An antibody against a polyketide synthase dehydratase domain

A helix rich in alanine offers an antibody few charges to pair with and few large side chains to grip. That was the problem on this polyketide synthase dehydratase domain-containing protein from Gammaproteobacteria, where the site comprised such a helix, the loop after it and the neighboring N-terminal strand. Nothing was measured at the bench; all structures and binding effects were computed.

The target sequence was: MRFSIPPDHPSLPGHFPGRPVVPGVVVLEHVVAAIEALHGALPPLRLPQVKFVQPLLPGQEAEIVLDAQPAARRWRFRVLRGDVLVANGEVVAREVAA

The starting antibody Fv was: VH: QVQLTESGPGLVAPSQSLSITCTVSGFLRNSRVLHWVRQPPGKGLEWLVVIAGYGPFSYNSALKSRLSISKDNSKSQVFLKMNSLQTDDTAMYYCARLYGMDYWGQGTTLTVSS VL: DIELTQSPATLSVTPGDSVSLSCRASQSVNSFLHWYQQKSHESPRLLIKYASELQSGIPSRFSGSGSGTDFTLSINSVETEDFGMYFCQQSNQLPLTFGGGTKLEIK

Predicted structure:
């Protein structure tokens, strides 16, 4: 799945005047949305491991690559800008309370 | 209540382009993951594309070269654009939130005919 | 792409009968298999999610079972309102795919 953050995104004005950078939380929101696009609404999620390796600038296209372990409700993710790793980590769904 | 409403041109000639609009009414604080699905008359369902937030996008690979998605957050609208229409693109077009939150629009019919 | 094969294509029954509809996947979809009902001139309606979870507001005569590649939708004591089309759909991977459907009709 691919995404880009438009230059007028509401998260950018506080993220470095004159040098906008996509906040890490916005990148992670898109990772969660990619999981929901594939697997539907999930119980509350945890991110036990997240690494931000390179910045993502507004207008740059990024790709989310998921390696799913659906039985364990676990997803390993990578966020790529071309060949460049922007972020990687793991998302885990909490146990469902009925 | 959240409601999804599709609108489109109804009838279009072959080789032309179309834009179908999905309007989302009501408020959800949850993710705004939205799918487009079509159904030719008397046939099954075909998934076309998904959008979530400002992305990610994912397209049905068979149709990727002819599809584009855009949105207008100020009007709560998502636009499906399709180029190079053929008669076999004739179908009911739905926007939907799938599994977990099962919301479907009523659909809009597209007929591609001379 | 994951192909979903539904059988039978048509199932003719009398109200009160119990029936089972089959969906087979070309490769494992784990439990990411969902069932929809579609009545004439209506949008699809979710019945069962994640192979066996009954959607809120759906009558308990509907149930789902299976995992991996073989899935079943069961209807105990079919009612007249149950006639229509039934589709399975996988969300294990993109592209999302639907089965060809089973028509449930009155005998």
């Amino acid at each position: 799945m691919r995404f880009s953050i438009p230059p007028d995104h509401p998260s950018l004005p506080g993220h470095f005047p004159g040098r906008p950078v996509v906040p890490g939380v916005v990148v992670l929101e898109h990772v969660v949305a990619a999981i929901e696009a594939l697997h539907g609404a999930l119980p509350p999620l945890r991110l036990p491991q997240v690494k931000f390796v390179q910045p993502l600038l507004p207008g740059q296209e990024a790709e989310i690559v998921l390696d799913a372990q659906p039985a364990a409700r676990r997803w390993r993710f990578r966020v790529l800008r071309g060949d460049v790793l922007v972020a990687n980590g793991e998302v885990v769904a909490r146990e469902v309370a009925a | 209540q959240v409601q999804l409403t599709e609108s489109g041109p109804g009838l279009v000639a072959p080789s032309q382009s179309l834009s179908i609009t999905c309007t989302v009414s009501g408020f959800l604080r949850n993710s705004r993951v939205l799918h487009w699905v079509r159904q030719p008359p008397g046939k099954g369902l075909e998934w076309l594309v998904v959008i979530a937030g400002y992305g990610p996008f994912s397209y049905n690979s068979a149709l990727k070269s002819r599809l584009s998605i855009s949105k207008d957050n100020s009007k709560s609208q998502v636009f499906l654009k399709m180029n190079s229409l053929q008669t076999d693109d004739t179908a009911m077009y739905y926007c939907a939130r799938l599994y977990g939150m099962d919301y479907w629009g009523q659909g809009t019919t597209l007929t591609v005919s001379s | 792409d994951i192909e979903l094969t539904q059988s039978p294509a048509t199932l003719s029954v009398t109200p009160g009968d119990s029936v089972s509809l089959s969906c087979r996947a070309s490769q494992s979809v784990n439990s990411f298999l969902h069932w929809y009902q579609q009545k004439s001139h209506e949008s699809p309606r979710l019945l069962i999610k994640y192979a066996s979870e009954l959607q809120s507001g759906i009558p308990s005569r509907f149930s789902g079972s299976g995992s991996g590649t073989d899935f079943t939708l069961s209807i105990n004591s079919v009612e007249t309102e149950d006639f229509g089309m039934y589709f399975c759909q996988q969300s294990n991977q993109l592209p999302l795919t639907f089965g060809g459907g089973t028509k449930l009709e009155i005998k």

Numbering runs sequentially along each chain, and antibody residues are labeled heavy or light. Each trial was compared with the parent sequence, the best design up to that point.

The first trial combined heavy G55D and Y99F. The glycine grazed target R2, F3 and H30, while the CDR-H3 tyrosine packed against target L38, H39 and G40 and hydrogen-bonded to the backbone of A37 and L38. Together they lowered predicted affinity, and no reliable binding mode emerged. Either the missing hydroxyl or the new charge could have been responsible.

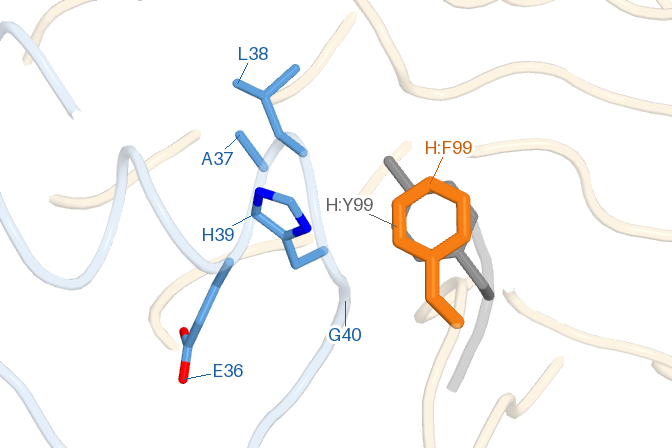
Heavy Y99F beside target E36 to G40, with the old side chain gray, the new one orange and the target blue. In every panel, a dashed line is a polar contact in that particular model; the text goes by what most predictions agree on, which may be fewer bonds.

Next came heavy Y99W with light N92G, where the asparagine had brushed target L38, H39 and P70. Following these replacements, predicted binding was essentially unaltered, and the parent sequence stayed. Tryptophan kept the tyrosine's packing without its hydrogen bonds, and glycine made no steady contact. Those bonds seemed dispensable, at least with a larger ring present.

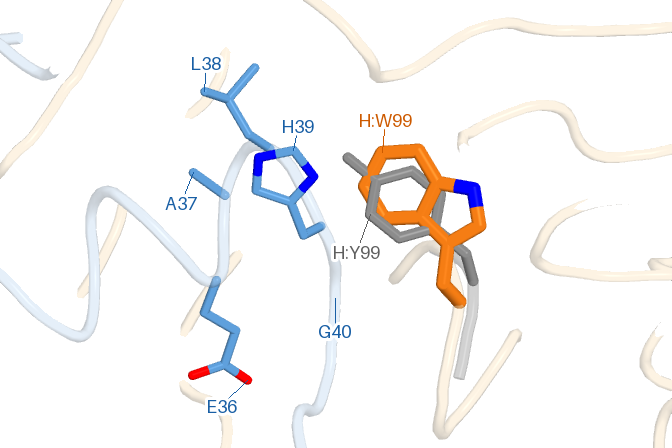
Heavy Y99W beside target E36 to G40.

Heavy V33L lengthened a CDR-H1 side chain resting on target E36 and A37. Modelled binding was far weaker, with no convincing pose. Valine probably already filled the room available against the helix.

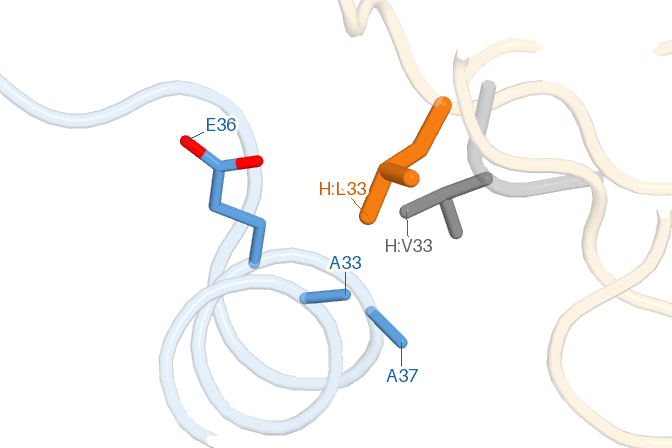
Heavy V33L beside target A33, E36 and A37.

Light S91N replaced a CDR-L3 serine hydrogen-bonded to the backbone of target L38. It left the predicted hold on the target tighter and entered the parent sequence. Asparagine kept that bond and added one through its own backbone to target H39, although heavy Y99 stopped packing on H39. An amide plausibly suited the end of the helix, where backbone carbonyls lack their usual partners.

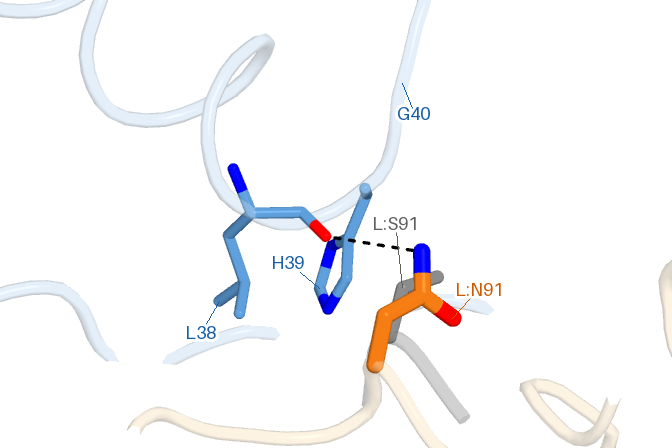
Light S91N beside target L38, H39 and G40.

Heavy V50Y and P56E were tried together in CDR-H2. The valine scarcely reached target A37, while the proline lay against target M1, H30, A33 and I64. Carrying both, the antibody was predicted to attach far less firmly, and it found no credible pose. A crowded ring or a carboxylate buried in a largely nonpolar patch could each explain this.

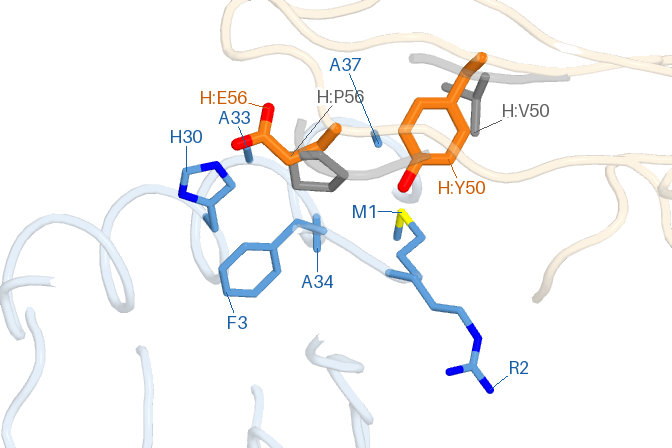
Heavy P56E and V50Y, laid onto the earlier pose, beside target M1, R2, F3, H30, A33, A34 and A37.

Heavy P56L changed the same proline, alongside heavy F57Y, where the phenylalanine shared a main-chain hydrogen bond with target R2. Predicted affinity rose, and both were carried forward. Leucine traded target I64 for F3 and A34 while retaining M1, H30 and A33. Tyrosine kept the main-chain bond, packed on R2 and hydrogen-bonded to target E61. Fuller packing and the added hydroxyl may both have helped.

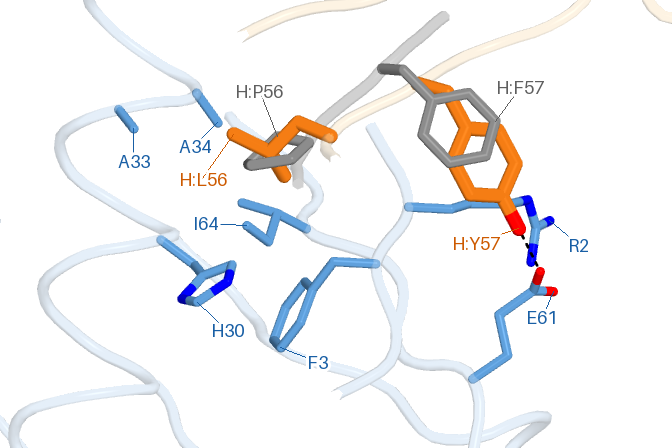
Heavy P56L and F57Y beside target R2, F3, H30, A33, A34, E61 and I64.

Heavy L56T then put a shorter, polar residue in place of that leucine bridging strand and helix. This lowered computed affinity. Threonine touched target M1 and hydrogen-bonded to H30, but gave up packing on F3, A33 and A34. The polar bond apparently could not repay the lost nonpolar contact.

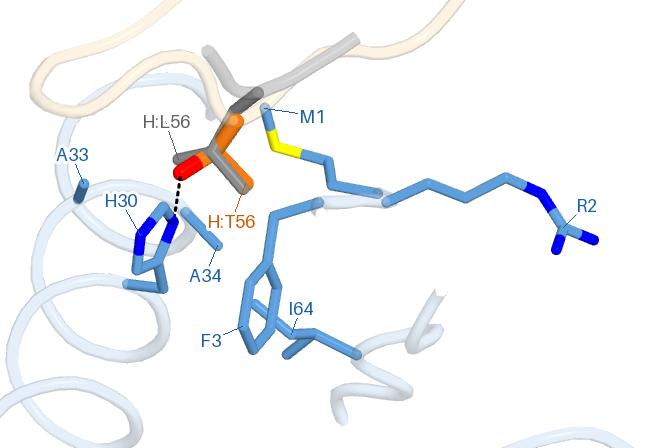
Heavy L56T beside target M1, F3, H30, A33 and A34.

Heavy L56P restored the proline, together with heavy Y54G. That tyrosine had packed on target H30 and A33, with its backbone hydrogen-bonded to H30. Following the pair, predicted binding was reduced. Glycine kept only the backbone bond, and proline missed target F3 and A34, so thinner packing at either position could have contributed.

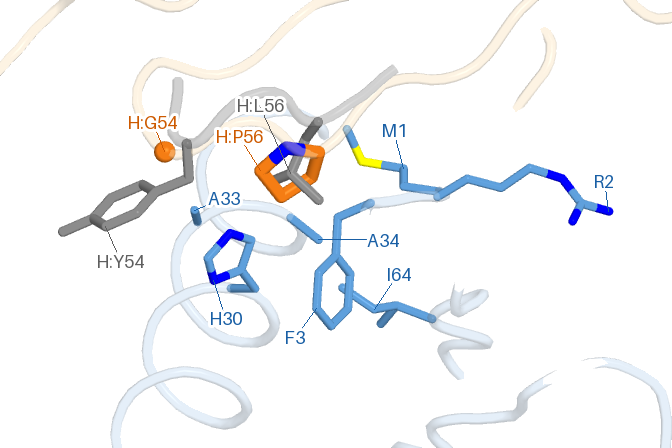
Heavy L56P and Y54G beside target M1, F3, H30, A33 and A34.

Heavy Y54I addressed the same tyrosine, paired with light L94F at a leucine lying on target M1 and L38. Binding was modelled as weaker. Phenylalanine kept the leucine's partners, while isoleucine packed only on target H30 and lost the backbone bond. Branching close to the main chain may have fitted poorly, though the two effects were not separated.

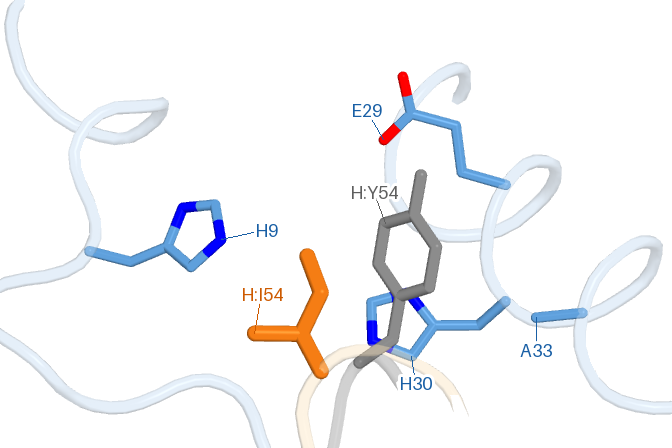
Heavy Y54I beside target H9, E29, H30 and A33.

Light L96F enlarged a CDR-L3 residue that only skimmed target L38. It left the predicted grip much looser. The ring did pack on L38, and heavy Y99 gained packing on target H39 and G40, so the contacts did not explain the loss. Crowding between the antibody's two domains was one possibility.

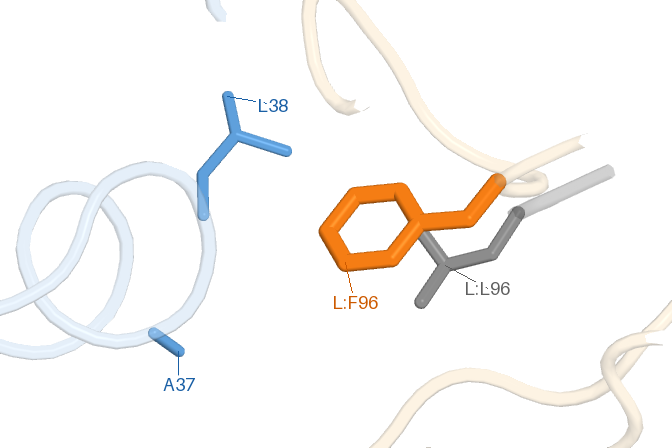
Light L96F beside target A37 and L38.

Heavy L56A trimmed the leucine spanning target M1, F3, H30, A33 and A34. Carrying it, the antibody was expected to attach far less firmly. Alanine merely grazed target M1, R2, F3 and H30, presumably leaving the space between strand and helix unfilled.

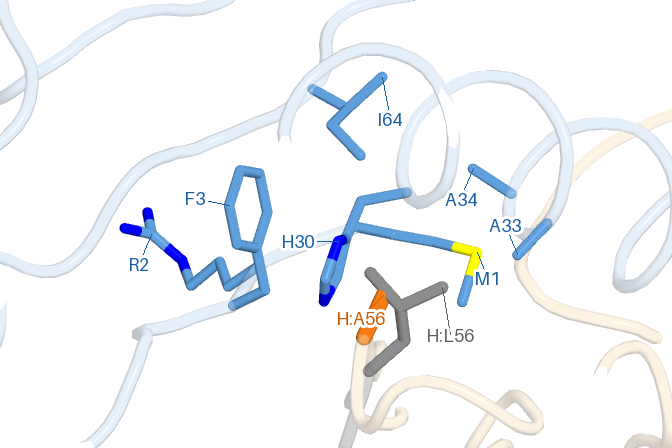
Heavy L56A beside target M1, R2, F3, H30, A33 and A34.

Heavy L56G removed that side chain altogether, and predicted affinity fell steeply. Glycine made only glancing contact with the target's N-terminal strand, and light N92 lost a backbone hydrogen bond to target H39. The series suggested a need for nonpolar bulk here.

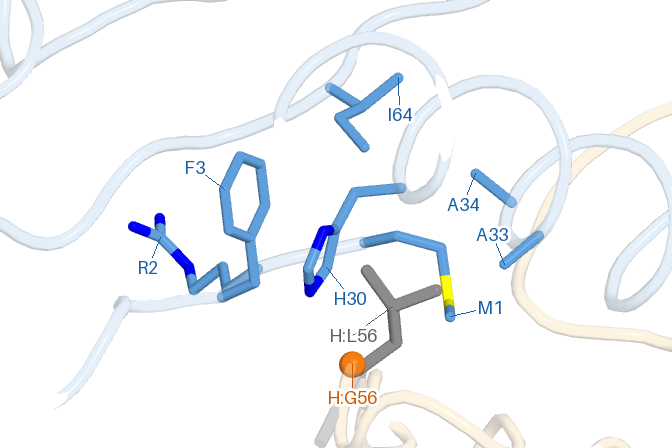
Heavy L56G beside target M1, R2, F3, H30, A33 and A34.

Heavy Y54L, made alone, replaced the tyrosine on target H30 and A33. This raised predicted affinity, and it joined the parent sequence. Leucine preserved the packing and the backbone bond to H30 while also reaching target E29. Branching farther out than isoleucine, it perhaps followed the helix surface more closely than either that residue or the flat ring.

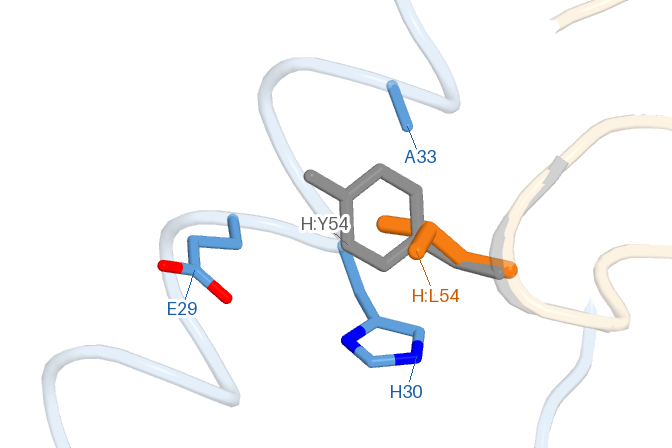
Heavy Y54L beside target E29, H30 and A33.

Heavy L54A shortened this new leucine. Following the replacement, computed binding was reduced. Alanine retained its bond and packing with target H30 but lost E29 and A33, suggesting that reach along the helix mattered.

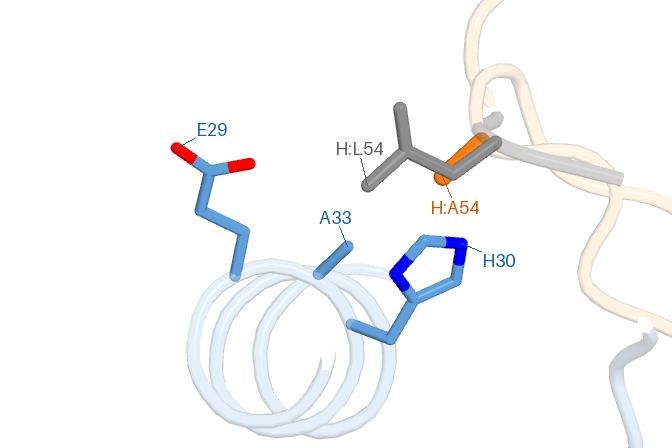
Heavy L54A beside target E29, H30 and A33.

Heavy G53S added a side chain at a position with no lasting target contact. Predicted binding was about the same, and the glycine was kept. Serine only brushed target A33, probably too lightly to matter.

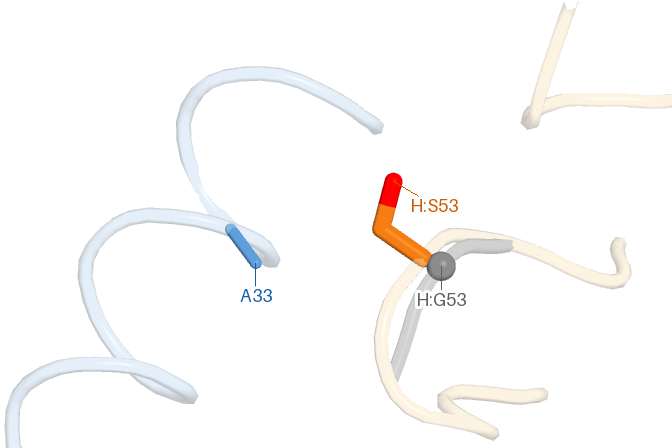
Heavy G53S beside target A33.

Heavy G55N came with light N92S. The glycine grazed target R2 and F3, and the asparagine's backbone hydrogen-bonded to target H39. The pair left the modelled hold looser. Both positions kept their contacts, but heavy L54 lost its backbone bond to target H30. Replacing the adjacent glycine may have distorted the CDR-H2 turn, though that replacement was not isolated.

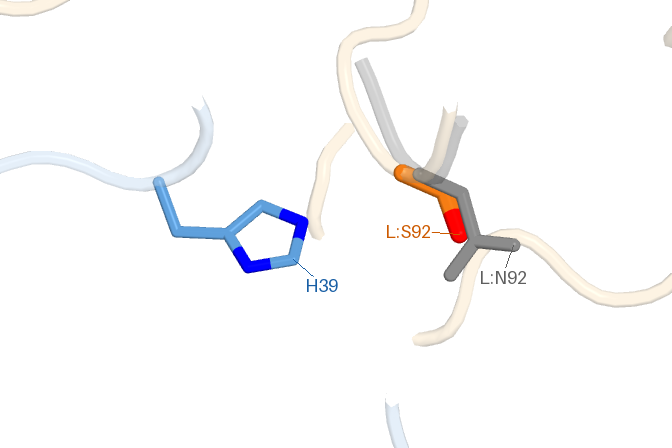
Light N92S beside target H39.

Light N30R changed a CDR-L1 asparagine packed on target P70. Carrying it, the antibody was predicted to attach about as firmly, and the parent sequence stood. Arginine packed on target A68 and hydrogen-bonded to the backbone of R74, while light F32 lost target P70 and light N92 lost its bond to target H39. Gains and losses seemingly cancelled.

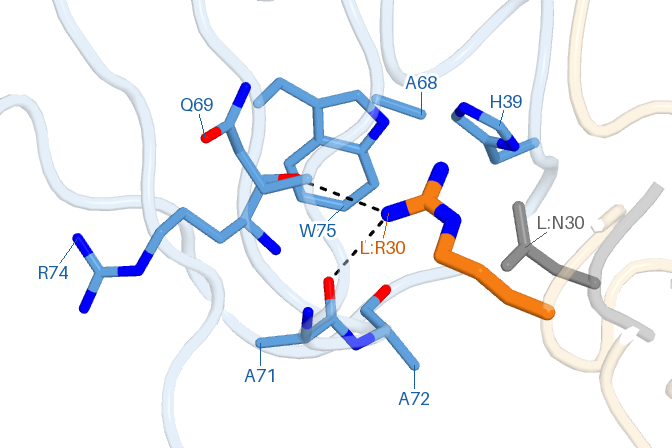
Light N30R beside target H39, A68, Q69, R74 and W75.

The best design carried heavy Y54L, P56L and F57Y with light S91N. It was predicted to bind far better than the starting antibody, through a confidently modelled interface.

Its sequence was: VH: QVQLTESGPGLVAPSQSLSITCTVSGFLRNSRVLHWVRQPPGKGLEWLVVIAGLGLYSYNSALKSRLSISKDNSKSQVFLKMNSLQTDDTAMYYCARLYGMDYWGQGTTLTVSS VL: DIELTQSPATLSVTPGDSVSLSCRASQSVNSFLHWYQQKSHESPRLLIKYASELQSGIPSRFSGSGSGTDFTLSINSVETEDFGMYFCQQNNQLPLTFGGGTKLEIK

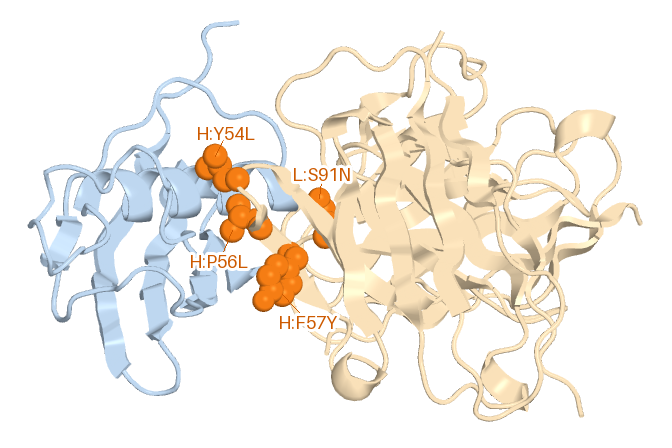
The final complex, with the target pale blue, the antibody pale orange and side chains differing from the start as orange spheres.

The predictions favored nonpolar packing along the helix and hydrogen bonds to the backbone at its end. They preferred leucine at heavy 56, between target M1, F3 and the helix, and at heavy 54, across target E29, H30 and A33. Tyrosine at heavy 57 engaged target R2 and E61, though it was never tested alone. Around target L38 to A41, they favored asparagine at light 91 and a large aromatic at heavy 99, supported by light F32, Y50, N92 and L94.

The predictions argued against small or polar residues at heavy 56, alanine at heavy 54, and extra bulk at heavy 33 or light 96. Less certainly, since these changes came only in pairs, they discouraged enlarging heavy V50 or replacing heavy G55.